User: What surface does this minibinder cover? Its target is an archaeal polymerase nucleotidyl transferase domain-containing protein.

Target sequence: MRRRLQRAEMAKKWREWVPRLVEAAREVLGDDVEVYVFGSAAEGRLTAASDVDVLVVVESPPQDFFELERIKEEVETRAGLPRRHPFEIHLVGRGEAEFYLRGLRVTAVRVA

Starting binder: PPDLSPEAQERVNAMIRPLAYIFRKLGKHTPEGRRKAEEYRETAREMGATPDEQEALRMAYRRLLQ

This is the structural model for those sequences.
Amino acid sequence: MRRRLQRAEMAKKWREWVPRLVEAAREVLGDDVEVYVFGSAAEGRLTAASDVDVLVVVESPPQDFFELERIKEEVETRAGLPRRHPFEIHLVGRGEAEFYLRGLRVTAVRVA
Amino acid sequence: PPDLSPEAQERVNAMIRPLAYIFRKLGKHTPEGRRKAEEYRETAREMGATPDEQEALRMAYRRLLQ
Repeated sequence: MRRRLQRAEMAKKWREWVPRLVEAAREVLGDDVEVYVFGSAAEGRLTAASDVDVLVVVESPPQDFFELERIKEEVETRAGLPRRHPFEIHLVGRGEAEFYLRGLRVTAVRVA
Repeated sequence: PPDLSPEAQERVNAMIRPLAYIFRKLGKHTPEGRRKAEEYRETAREMGATPDEQEALRMAYRRLLQ
């Protein structure tokens, strides 16, 4: 119960955590990254089980699944996120970002 | 499957990830998940996907449903 409440509180307060994610993403991926929060968090309709979807946009993301996962984990670690956290990082290139931002027809907030 | 240029294949790969996201969030066997996935495929067409890219996306959609 306590861990689910902590995760839910982090999600509710995602705007307080996101600057750490942005700084970590820049350290790992470079200063020219773009970062967005999208979906239920950006739309103000989080539930206790919701993830906070974070889109991290770079010029040339790795194509390899394992490299993508390694980078996500490094960003999470550098941001100081606990193992059980609500943030779901989507690392994408600029063209792919358009399908998320325009194609899904979801609210997105640019946070970097 | 369509014979795509490397650039077209890259666009198709880029289109597939939001489709997989929809199914993970809404369920691939729910009316809501199916409706959103259909809407997304129509939006991808409006964003300029060629008929061959649309067919490749349709095939990827069917594979994700399996």

Expert: The binder's first two helices cover a helical patch of the target, including E96, F99, Y100, G103 and L104, and a neighbouring strand and loop surface bearing F38, H90 and the acidic D51, D53 and E88. All structures and binding outcomes here come from computation rather than experiment. Each round mutates the parent sequence, meaning the best design so far.

User: What affinity change is expected from P18V, T30S and M59A together?

Expert: An increase, so this becomes the parent sequence. Like the proline, binder V18 sits against target F99, Y100 and L104, but it restores a backbone NH, which may steady helix 1. Binder positions 30 and 59 make no lasting target contact, though any of the three mutations could contribute.

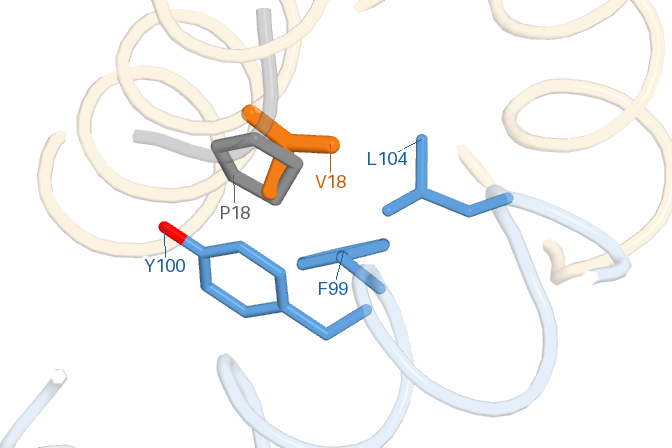
P18V beside target F99, Y100 and L104, with the old side chain gray, the new one orange and target residues blue. These views use one predicted model apiece and draw its polar contacts as dashes; the text follows the consensus of the predictions, so the two can differ.

User: If the binder carries A14Y and V18A, does binding get stronger?

Expert: No, it is predicted to weaken. Binder Y14 keeps alanine's contacts with target E96 and F99 and adds G95. However, A18 only grazes target F99 and L104 and loses Y100, while binder Y21 and Y40 lose target Y100 and F99, respectively. Thinner hydrophobic packing is a plausible cause.

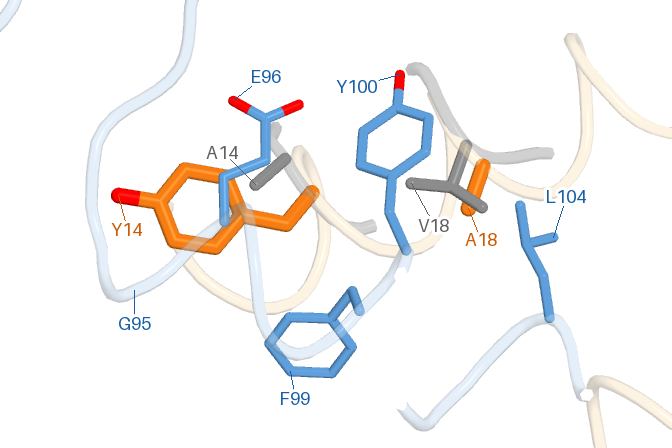
A14Y and V18A with target G95, E96, F99, Y100 and L104.

User: True or false: the R17Y variant and the parent sequence bind about equally.

Expert: False; predicted binding is far worse. Binder R17 forms a salt bridge with target E96, whereas the uncharged tyrosine merely brushes target H90 and Y100. Binder R11 gains contact with target F99, but A14 loses it, and Y21 loses target Y100. The charge pair probably helps seat helix 1.

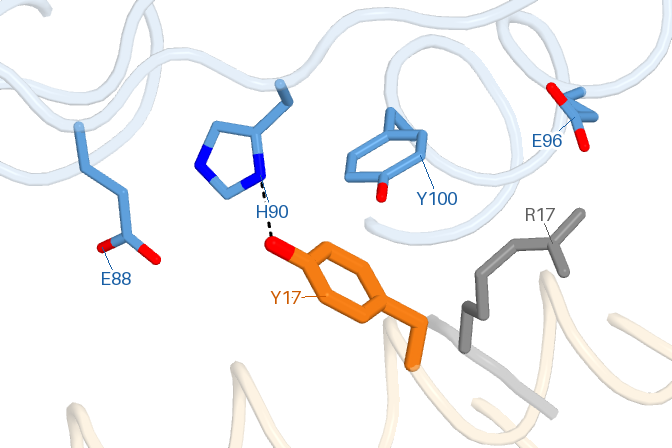
R17Y with target E88, H90, E96 and Y100.

User: Does combining Y21R, Y40F and M47A reduce the binder's hold?

Expert: Yes, the modelled hold is greatly reduced. In the parent sequence, Y21 lies against target F38, H90, Y100 and L104 and hydrogen-bonds to D53. Binder Y40 covers target F99 and G103, and M47 meets target E98, F99 and R102. The variant cannot be placed reliably, so lost packing is only a likely explanation.

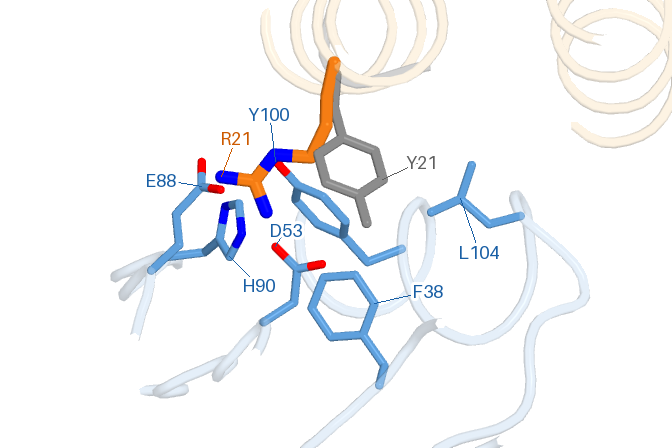
Y21R laid onto the earlier design's pose, with target F38, D53, E88, H90, Y100 and L104.

User: What is the expected affinity change with A14M, K36R and E46F?

Expert: A decrease. Binder M14 touches target E96 and F99 as alanine does, and the hydrogen bond from binder position 36 moves from the backbone of target L104 to that of R105. Binder F46 gives up glutamate's salt bridge to target R105 and finds no steady partner, which may be the main cost.

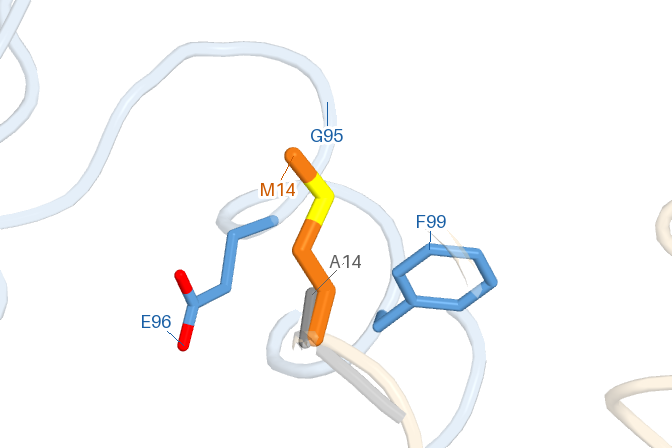
A14M with target G95, E96 and F99.

User: Would V18N with E46A strengthen binding?

Expert: No, it is predicted to weaken sharply, with no dependable bound arrangement. Asparagine puts a polar amide where binder V18 meets target F99, Y100 and L104, and alanine cannot form the salt bridge to target R105. Either could hurt.

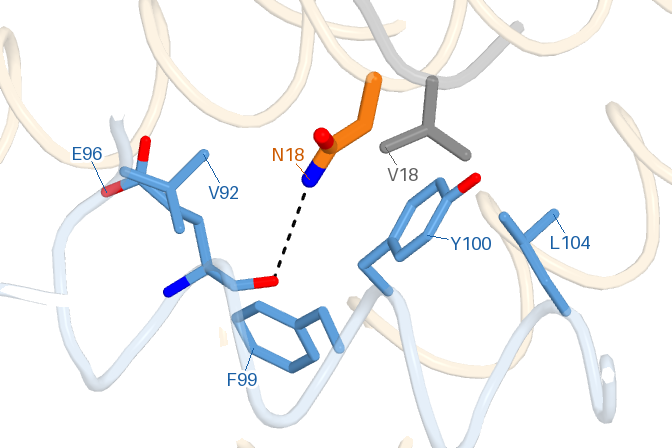
V18N with target V92, E96, F99, Y100 and L104.

User: Claim: R41M leaves binding about equal to that of the parent sequence. True or false?

Expert: False; the variant is predicted to bind better and becomes the parent sequence. Neither arginine nor methionine at this helix 2 position has a steady contact with the target, so the contacts do not explain the gain.

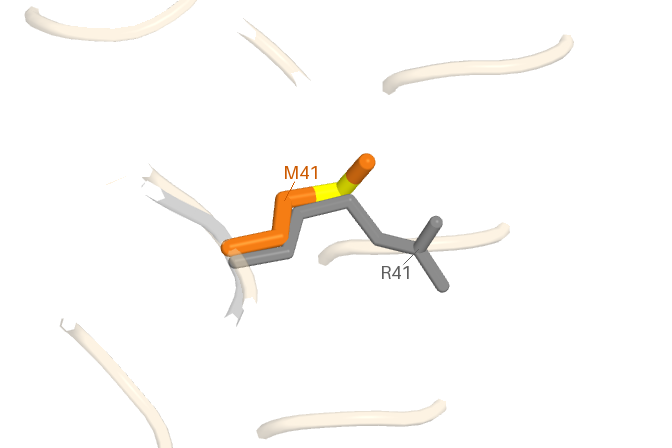
R41M, with no target residue near enough to be drawn.

User: Do R17G, V18I and T43S loosen the hold?

Expert: Yes, the computed hold is much weaker, and the variant's placement is uncertain. Glycine removes the salt bridge to target E96 and may destabilize helix 1. Isoleucine adds bulk where valine meets target F99, Y100 and L104, while serine trims a threonine that touches target G103 and hydrogen-bonds to R105. This round cannot separate their effects.

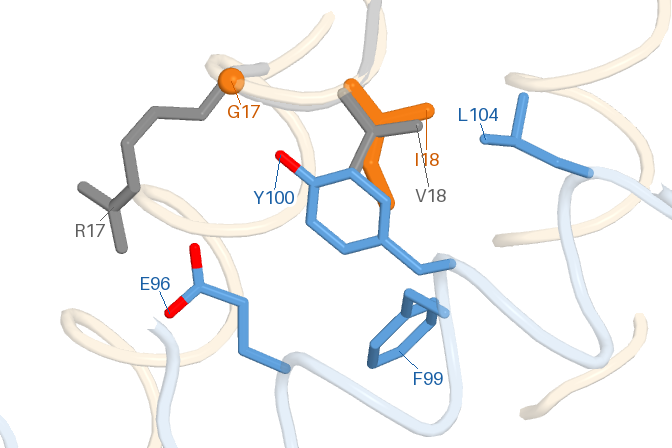
V18I and R17G with target E96, F99, Y100 and L104.

User: What should T50S do to predicted affinity?

Expert: Nothing to speak of, so the parent sequence keeps T50. This swaps one small hydroxyl side chain for another in a binder loop, and neither engages the target consistently.

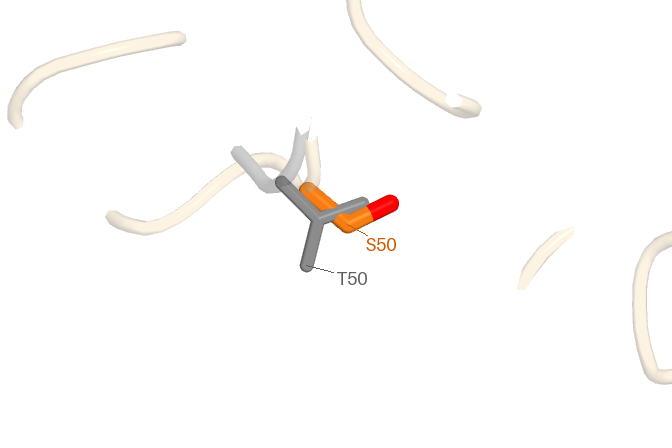
T50S, with no target residue close enough to show.

User: If the binder carries M15I, does it bind more strongly?

Expert: No, predicted binding weakens instead. Both side chains reach from helix 1 to target F99, so the contacts alone do not explain it. Flexible methionine may fit the ring better than branched isoleucine.

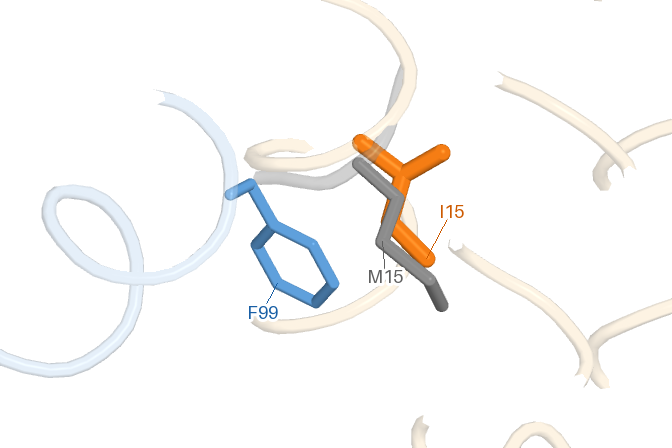
M15I beside target F99.

User: True or false: a variant with R11H, K25A and K36M binds about as well as the parent sequence.

Expert: False; it is predicted to bind far worse, and no trustworthy complex emerges. In the parent sequence, R11 skims target F99, K36 hydrogen-bonds to the backbone of target L104, and K25 forms salt bridges with target D51, D53 and E88. Removing the positive charge from that acidic cluster is a likely cost, though it is not tested alone.

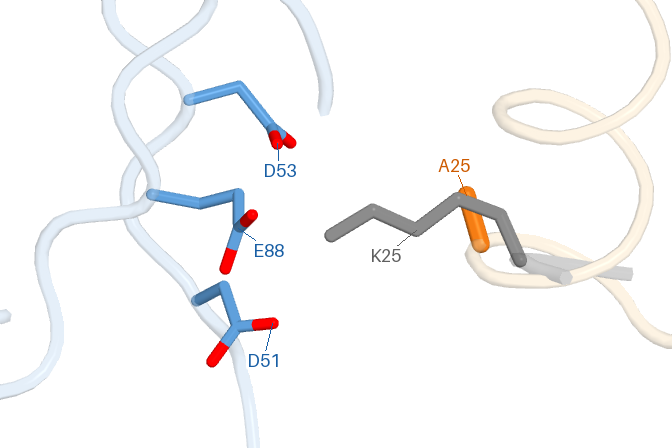
K25A with target D51, D53 and E88.

User: Does A14K with M47F reduce the hold on the target?

Expert: Yes, the modelled hold drops steeply. Binder K14 keeps target E96 but loses F99, and F47 trades target E98 for G103 while retaining F99 and R102. Binder K36 gains a hydrogen bond to the backbone of target R105, but R17 and Y21 stop packing against target E96 and Y100, respectively. The bulkier pair may shift how both helices sit.

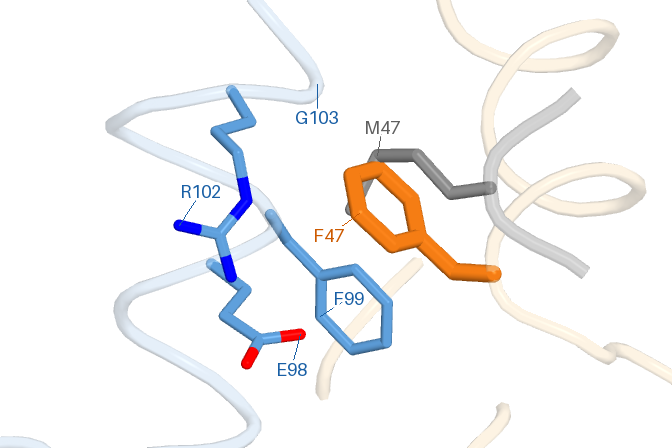
M47F with target E98, F99, R102 and G103.

User: What affinity change is expected for K25M plus Y40S?

Expert: A large decrease, with no reliable binding geometry. Methionine has roughly lysine's shape but no charge to offer target D51, D53 and E88. Serine removes the ring that binder Y40 rests on target G103. Both losses may matter.

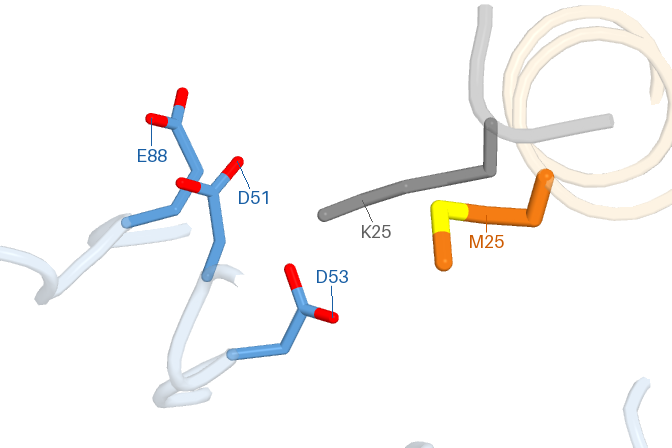
K25M with target D51, D53 and E88.

User: Would E10D and I22F make binding stronger?

Expert: No, it is expected to become much weaker. Binder E10 only brushes target Q63, while I22 nestles against target L104. A phenyl ring might crowd that spot, but the variant's position is too uncertain to tell.

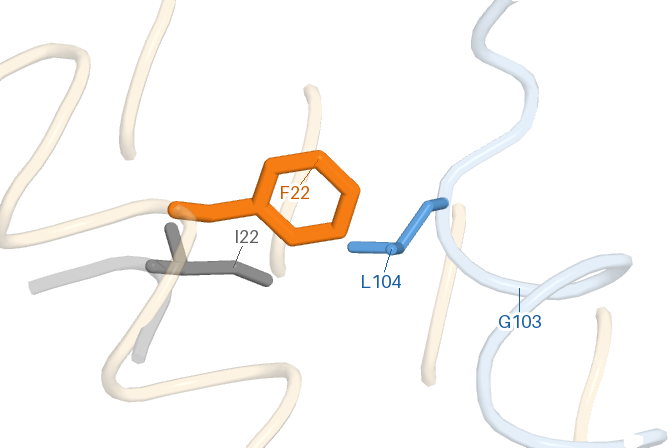
I22F with target G103 and L104.

User: Claim: the M47R variant and the parent sequence bind about equally. True or false?

Expert: False; predicted binding is far worse, with no convincing docked structure. Binder M47 lies against target E98, F99 and R102. Arginine would bring a charge into that packed site, close to positive R102, which probably suits it poorly.

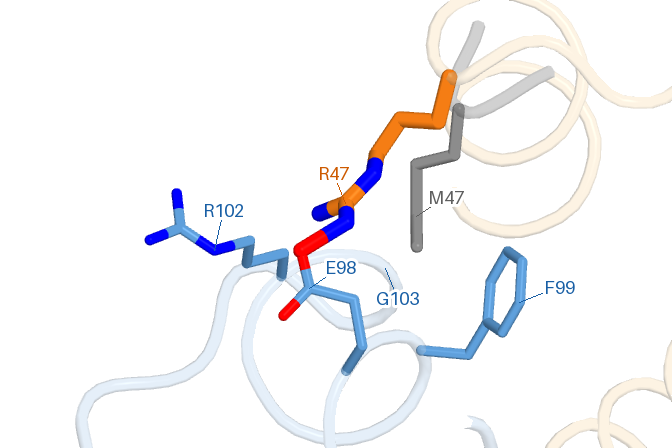
M47R with target E98, F99, R102 and G103.

User: Do T43A and A44V weaken the binder's hold?

Expert: No, the predicted hold becomes firmer, and both mutations are kept. Binder A43 still touches target G103, although threonine's hydrogen bond to target R105 is gone. Binder V44 just reaches target F99, whereas A44 has no steady contact in the parent sequence. Alanine's preference for helices or the added nonpolar contact might account for the gain.

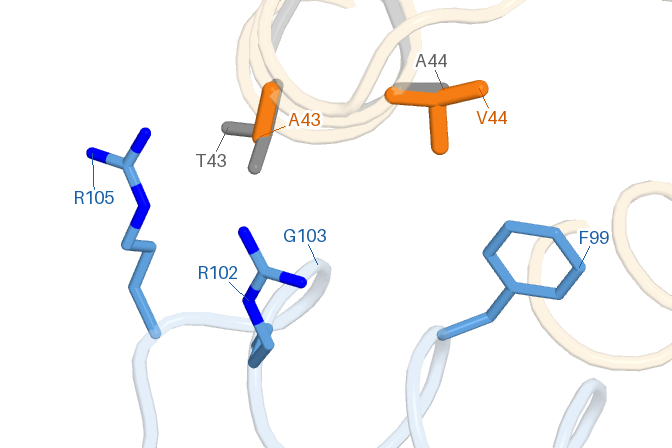
T43A and A44V with target F99, R102, G103 and R105.

User: Which design is best overall?

Expert: The one carrying P18V, T30S, R41M, T43A, A44V and M59A, which is predicted to bind far better than the start.

Final binder: PPDLSPEAQERVNAMIRVLAYIFRKLGKHSPEGRRKAEEYMEAVREMGATPDEQEALRAAYRRLLQ

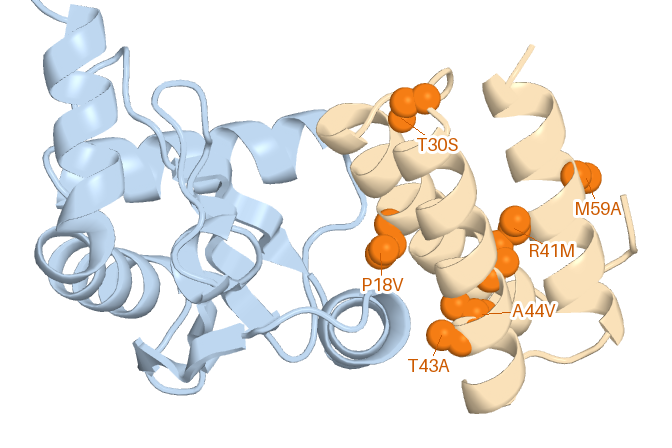
The whole final complex, with the target pale blue, the binder pale orange and side chains that differ from the start as orange spheres.

User: What does this target want from a binder?

Expert: The predictions favor closely fitted nonpolar side chains over target F99, Y100 and L104. Binder helix 1 supplies a small A14, a flexible M15, and branched V18 and I22, with Y21 adding an aromatic ring and a hydrogen bond to target D53. On helix 2, Y40 and a small A43 cover target G103, while an uncharged M47 lies against target F99.

Around that core, the favored designs match charges: binder R17 with target E96, R24 with target E88, K25 with target D51, D53 and E88, and E46 with target R105. Binder K36 adds a hydrogen bond to the target backbone.

Single mutations argue most directly against tyrosine at binder position 17, arginine at 47 and isoleucine at 15. With less certainty, because the mutations come in groups, the predictions also disfavor enlarging A14 or I22, making V18 smaller, larger or polar, replacing Y21 or Y40, and removing the charge of K25 or E46.